# Mutations in a minibinder against an AbiV family protein

The target was an AbiV family abortive infection protein from Bacillales.

Target sequence: MIRSLFEMHWQYYVSIESMLRKTNQYVTHSNKNKAVYSDEFASIILLSCSELDSLLKQLCINYNVQSKGSYFNMKDYAPLIEKYSLNDFGLSTDIRVMNDNGILLFPFKDIDATKPYANLKWWKDYQSIKHDRIKNVTKGNLLNAISSVAAQFTILWSLTEFIDESQGREYIRKNYWSDYWIPVV

Starting binder sequence: GFSEKEIFKIRRRYRIYRDYLEYRDDRYYRYNPGSRYYRYYRYYRGYPGDFEEIRRLYRAILAAEAA

Modelled complex:
Amino acid sequence: MIRSLFEMHWQYYVSIESMLRKTNQYVTHSNKNKAVYSDEFASIILLSCSELDSLLKQLCINYNVQSKGSYFNMKDYAPLIEKYSLNDFGLSTDIRVMNDNGILLFPFKDIDATKPYANLKWWKDYQSIKHDRIKNVTKGNLLNAISSVAAQFTILWSLTEFIDESQGREYIRKNYWSDYWIPVV
Amino acid sequence: GFSEKEIFKIRRRYRIYRDYLEYRDDRYYRYNPGSRYYRYYRYYRGYPGDFEEIRRLYRAILAAEAA
């Protein structure tokens, strides 16, 4: 039931993406502002990564991928991400500032199941914020927020390839569009 | 032949190419700066050569699947 899983998660994803887009009026989404931190970025990171974890867990269950420990974590998701070459999936923000072409991201580029947090800094920083926000206030930054939301979009956009044409794949592509991301060729 | 990883990567790139083609062939979207497809035009302006290679690879995948 890939279409229904996609649709349920897409609705909430759009809300999270909207939260991110709205921060641009306060902190311009540019390469020069990646380290700017705020409680709003921390909130986006927490919502985005929590939703991403739920989505990836359900995908693992659907594909009979088992957790290696007591809980699913990013290390368990990594083989699925690598199998479909999602480590090479790039996204650019569609925000242009002067001659800046936006922020280019490959949220799963460095994924490595053999390393802590699957070698994903934004996932490590999410875990840090989740466990002690006050001690980790500067990790609630623009780069981590956009990386988290980019990772969500990477999974959701790619998931539509598994919806049969008879099950409305073209309708999904037309009606479930990002106002923030441009997939990179 | 192509590995599963390569096939998915080529299919992904072809999908982005098709989204660009929909913009290019739809005059309304090309001249409407607020449209979602106009964003693809702004981003991919000047790179049509890569799209030809993407088309070629995609056709090769389809030919291999039909065999």

All structures and outcomes described here were predicted by computation, and none was measured experimentally.

## F8L

The F8L mutation was predicted to be neutral for binding, and the starting design remained the running best. In the binder's first helix, F8 had rested against target Y84, E161 and F162, whereas leucine reached only Y84. Binder R12 gained a salt bridge to target E161, while binder K9 lost its bridge to target D88. A fairly large aliphatic side chain thus appeared able to replace the ring.

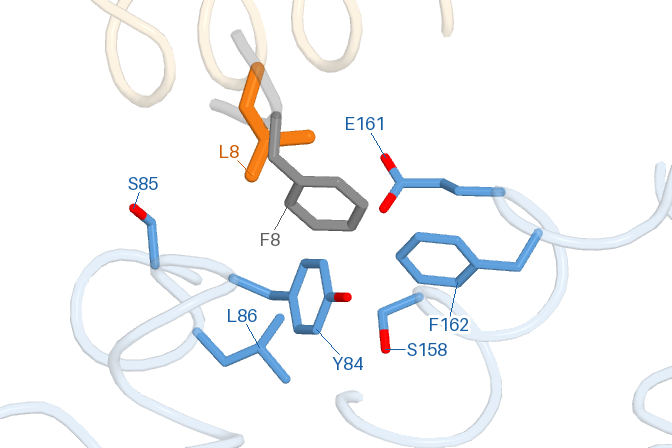
F8L near target Y84, E161 and F162, with the old side chain in gray, the new one in orange and target residues in blue. Here and below, any dashes link polar atoms that lie close in one sampled model; a bond that most other predictions lack is treated as absent in the text.

## R15V

On this prediction, R15V would make binding weaker, and it was not kept. R15, in the first helix, had lain against target W157 and R173, hydrogen-bonded to T160 and the W157 backbone, and formed a salt bridge with E161. The valine variant could not be placed reliably on the target. Arginine's reach and polar tip probably outweighed any repulsion from target R173.

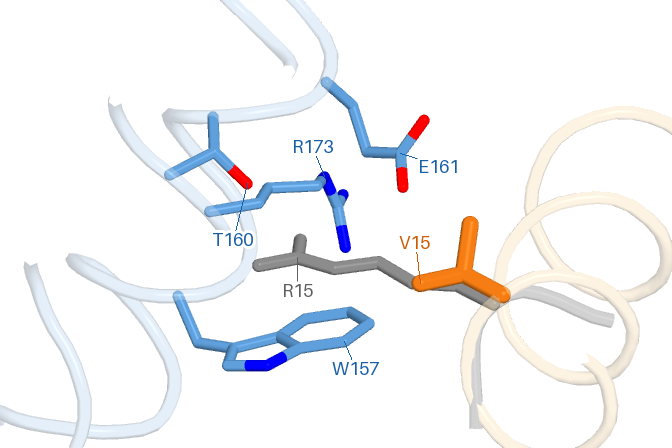
R15V with target W157, T160, E161 and R173.

## S35H

For S35H, the predicted effect on binding was favorable, and the variant became the running best. Neither serine nor histidine at this binder loop position touched the target consistently. Elsewhere, salt bridges from binder R18 to target E170 and from binder R39 to target D179 disappeared, as did the close approach of R18 to the like-charged target R173. These changes did not clearly explain the gain.

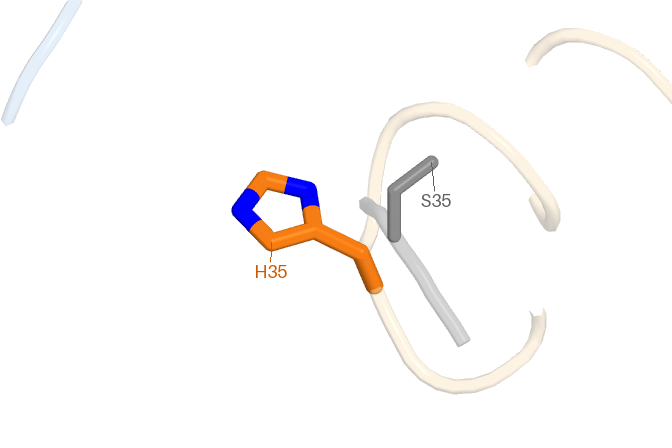
S35H, with no target residue close enough to be drawn.

## R13Q/Y40I

The R13Q/Y40I variant gained predicted affinity, and both mutations were carried forward. In the first helix, R13 had only grazed target V185, whereas glutamine settled against it. In the second helix, Y40 had contacted target I182, and isoleucine lay against P183 instead. Smaller, uncharged side chains may have fitted this nonpolar end of the target more closely, but neither mutation could be credited separately.

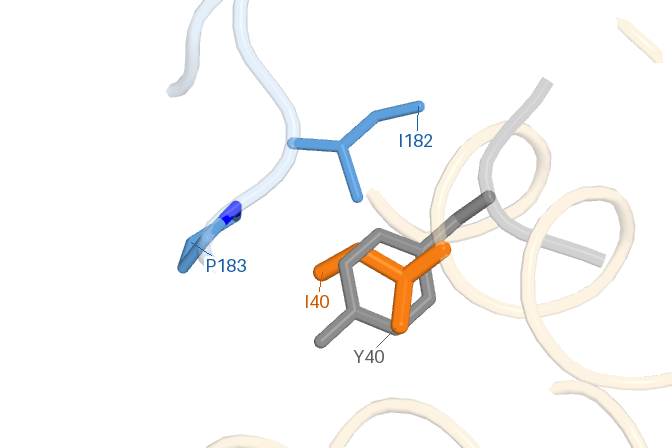
Y40I with target I182 and P183.

## I16F

Set against the running best, I16F was far inferior in predicted binding and was discarded. From the first helix, I16 had nestled against target W157, P183 and V185. Phenylalanine left the complex without a dependable modelled arrangement. Since both residues are hydrophobic, the likely difficulty was shape, with the rigid ring too large for a space that suited isoleucine.

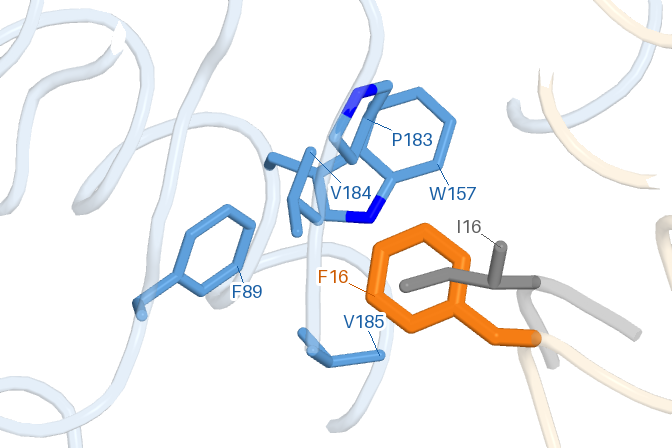
I16F with target F89, W157, P183, V184 and V185.

## K9E

With K9E in place, the target was predicted to be engaged far worse than by the running best, so lysine was retained. K9, in the first helix, had lain alongside target D88 and formed a salt bridge with it. No trustworthy placement emerged for the variant. Because F8L had shed this bridge without apparent cost, repulsion between glutamate and D88 seemed a likelier cause than loss of the bridge alone.

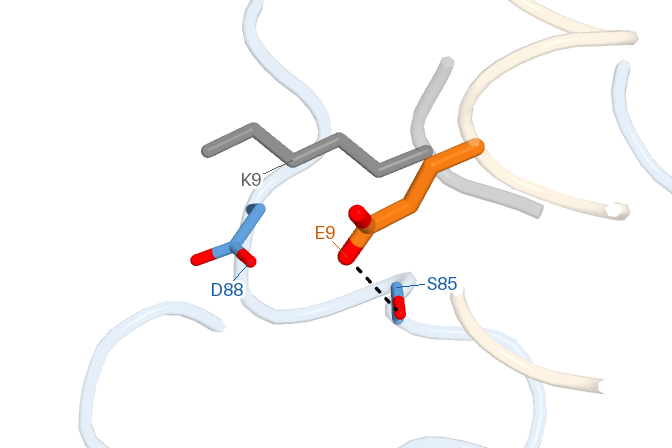
K9E with target S85 and D88.

## F8D/R42M

The F8D/R42M pair was predicted to be strongly destabilizing for binding and was not adopted. Binder F8 had contacted target Y84 and F162, and R42, in the second helix, had touched target I95. How the variant would sit on the target was uncertain. Aspartate would be expected to suit an aromatic patch poorly, and methionine removed a positive charge near target D94, but their effects could not be separated.

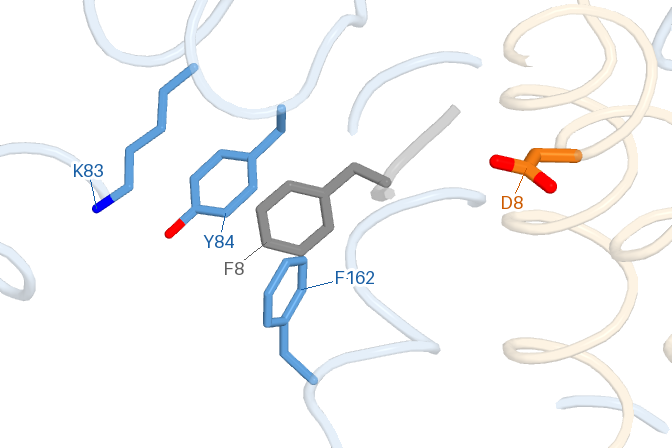
F8D with target K83, Y84 and F162, the variant being laid onto the earlier design's pose.

## R36Q

On this prediction, R36Q would weaken binding, and the running best stood. In the binder loop, R36 had lain against target K174 and W177, despite sharing the lysine's charge. Glutamine kept only W177. New contacts from binder H35 to target W177 and the K174 backbone evidently did not compensate. The long arginine side chain may have contributed more through packing than it cost in repulsion.

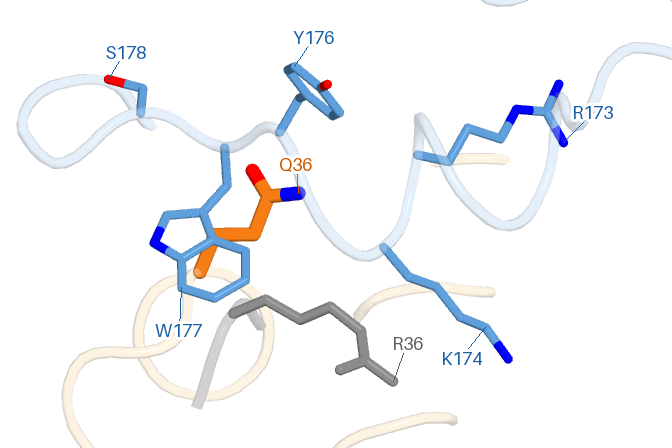
R36Q with target R173, K174 and W177.

## Q13F

The computed binding verdict on Q13F was unfavorable, so glutamine stayed. Phenylalanine touched target V185 as glutamine had, but binder I54, in the third helix, lost its own contact with V185, and binder K5 lost target E82. Binder R18 regained its salt bridge to target E170. The bulky ring may have crowded the group of residues around V185.

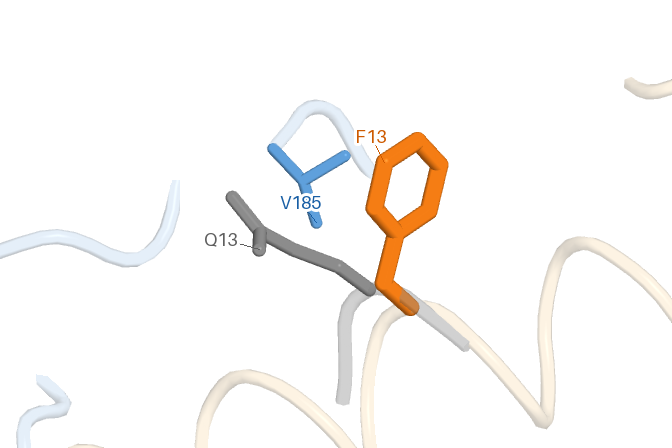
Q13F with target V185.

## Y44K

The Y44K variant suffered a large loss of predicted affinity and was dropped. Y44, in the second helix, had hydrogen-bonded to the backbone of target P183 and V185 while resting against V185. Lysine made no lasting contact, and the binder shifted on the target, losing the salt bridge from its R15 to target E161 while forming others. A flexible, charged chain apparently could not replace a ring that supplied both packing and hydrogen bonding.

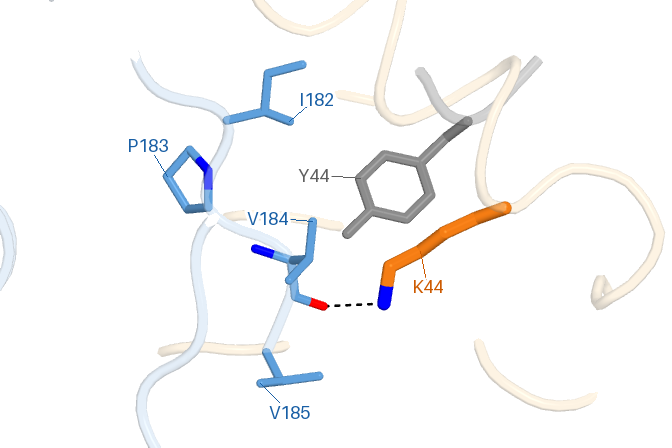
Y44K with target I182, P183, V184 and V185.

## F8V

Compared with the running best, F8V was inferior in modelled binding and was not kept. Valine retained target Y84 but not F162, and the nearby binder K5 lost contact with target E82 and S85. Leucine had also missed F162 without penalty, though in an earlier background, so that loss was an incomplete explanation. Valine may have been too short to cover the patch, and its β-branching is also less favorable in a helix.

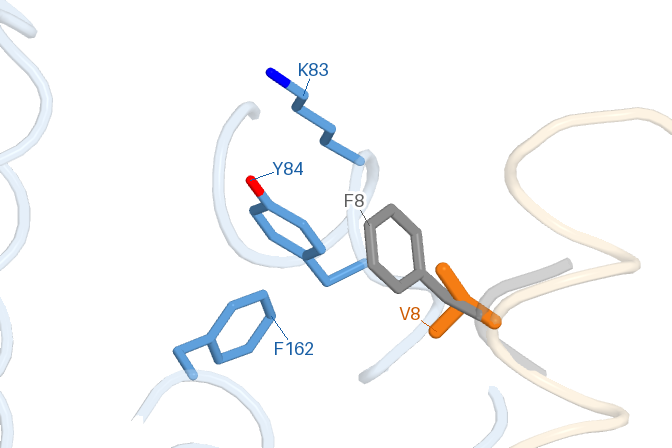
F8V with target K83, Y84 and F162.

## Y44H

With Y44H in place, the target was predicted to be engaged better, and this variant became the running best. Histidine gave up the hydrogen bond to the target P183 backbone but kept both the packing and the backbone hydrogen bond at V185. Binder I16 also reached target V184, binder F51 met V185, and binder E4 touched target K83. Unlike lysine, histidine preserved a ring capable of hydrogen bonding, and its smaller size may have let neighboring residues close in.

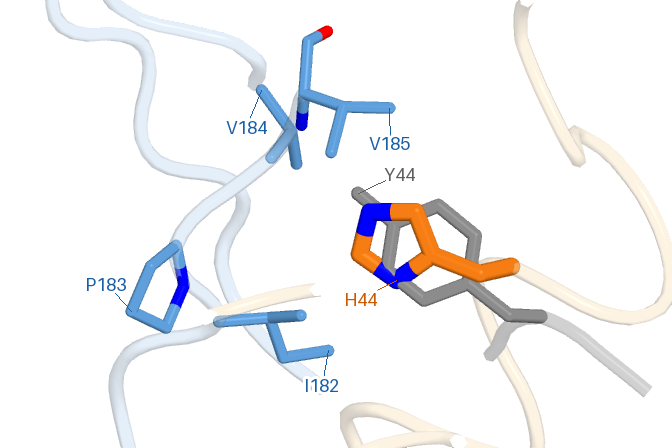
Y44H with target I182, P183, V184 and V185.

## R36P/F51L

The R36P/F51L pair was predicted to be destabilizing for binding, and neither mutation was carried forward. Proline in the binder loop kept target W177 but lost K174, as glutamine had. Leucine in the third helix still touched target V185. Binder E22 and Y37 picked up contacts with target K174, while binder E4 lost target K83. This variant alone could not show which mutation was responsible.

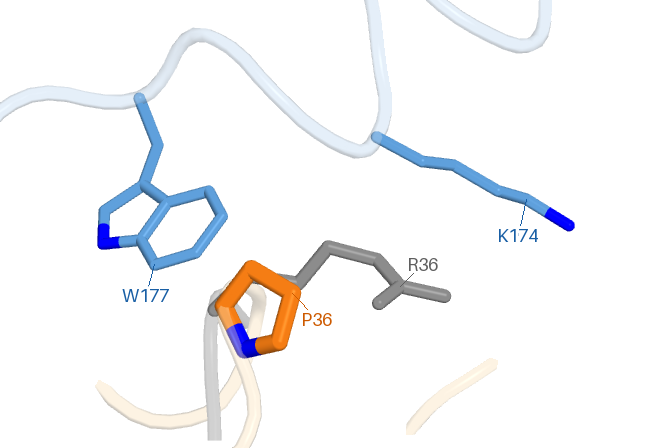
R36P with target K174 and W177.

## F51L

On this prediction, F51L alone would leave binding about the same, and the running best was unchanged. Leucine preserved the contact with target V185, suggesting that an aromatic ring was unnecessary here. The contact between binder E4 and target K83 was lost again, without evident cost. This pointed to R36P as the main liability in the preceding pair.

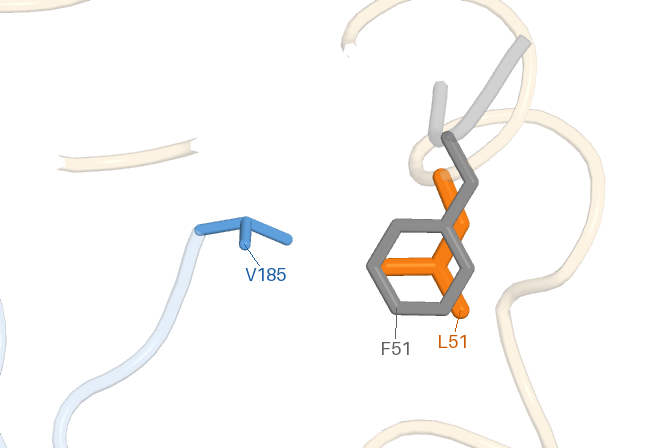
F51L with target V185.

## R11Y

For R11Y, the predicted effect on binding was strongly unfavorable, and arginine was retained. Neither residue at this first-helix position made a persistent target contact, although R11 had formed a salt bridge with target E161 in the starting design. Elsewhere, binder I40 lost target P183, and binder R36 no longer held its charge close to target K174. The contacts did not account for so large a decline.

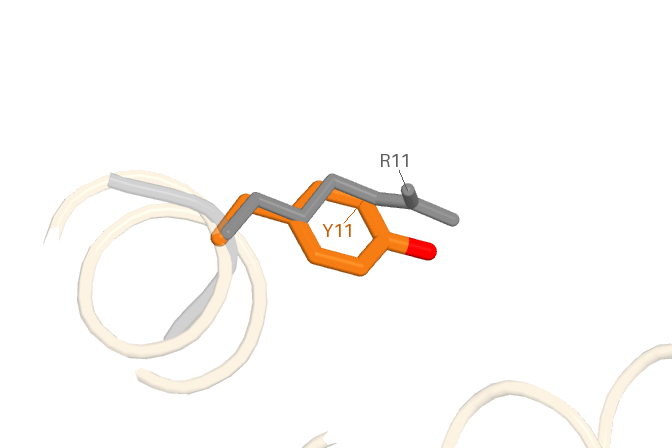
R11Y, with no target residue close enough to be drawn.

## Y37L

The Y37L variant roughly kept its predicted affinity and did not displace the running best. Y37, in the second helix, had only brushed target R173 and K174, and leucine made no regular contact. The tyrosine therefore seemed to add little at this edge of the interface.

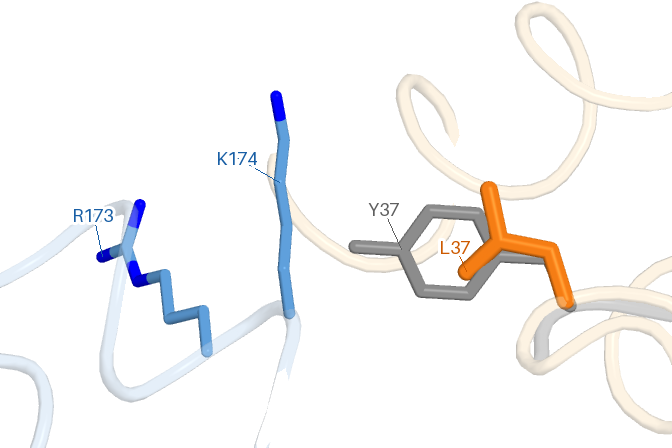
Y37L with target R173 and K174.

## K5H

Set against the running best, K5H was essentially indistinguishable in predicted binding and was not adopted. K5, in the first helix, had rested against target S85 and hydrogen-bonded to N87. Histidine still touched S85 but hydrogen-bonded instead to S85, D88 and the E82 backbone. This polar surface appeared to accept alternative hydrogen-bonding arrangements.

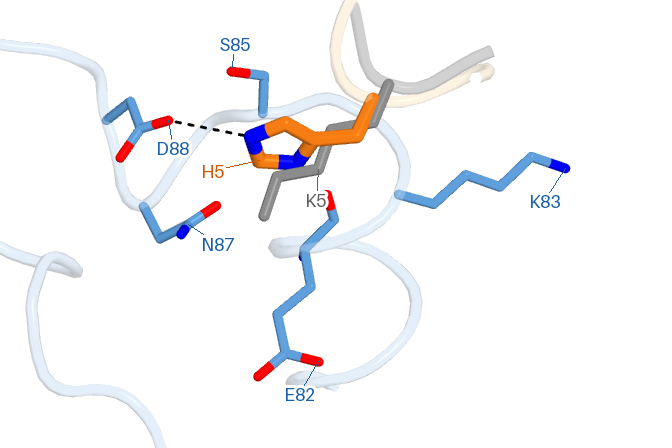
K5H with target E82, S85, N87 and D88.

## The final design

The best design overall carried R13Q/S35H/Y40I/Y44H. It was predicted to bind far better than the starting design, and its interface was modelled with confidence.

Final binder sequence: GFSEKEIFKIRRQYRIYRDYLEYRDDRYYRYNPGHRYYRIYRYHRGYPGDFEEIRRLYRAILAAEAA

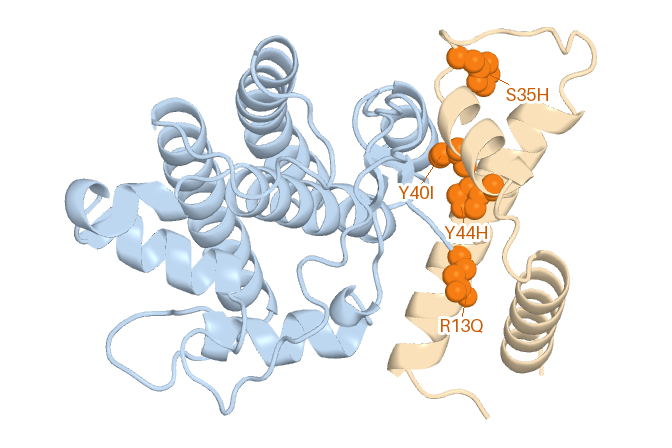
The final complex, with the target in pale blue, the binder in pale orange and side chains that differ from the start as orange spheres.

## What the predictions favor against this target

The predictions favored close-fitting side chains around target I182 to V185. Binder position 16 suited isoleucine rather than phenylalanine, and position 44 a hydrogen-bonding ring, with histidine preferred to tyrosine and lysine strongly disfavored. Binder Q13 and I40 were favored as a pair, phenylalanine at 13 was not, and position 51 accepted phenylalanine or leucine. Against target Y84 and F162, binder position 8 favored a sizeable hydrophobe, phenylalanine or leucine, over valine.

Around these nonpolar contacts, the predictions favored long basic side chains on the binder: K9 facing target D88, R15 reaching W157, T160 and E161, and R36 lying along K174 and W177. Reversing the charge at 9 or shortening 15 or 36 was disfavored, even though those arginines sat near positive target residues. Binder R12, R39 and Y43 also contributed contacts but were never varied, and R42 was never varied alone.

Binder positions 5 and 37 tolerated the replacements tried. Histidine over serine at 35 and arginine over tyrosine at 11 were favored for reasons the contacts left unexplained, so a lack of direct contact did not make a position safe to change.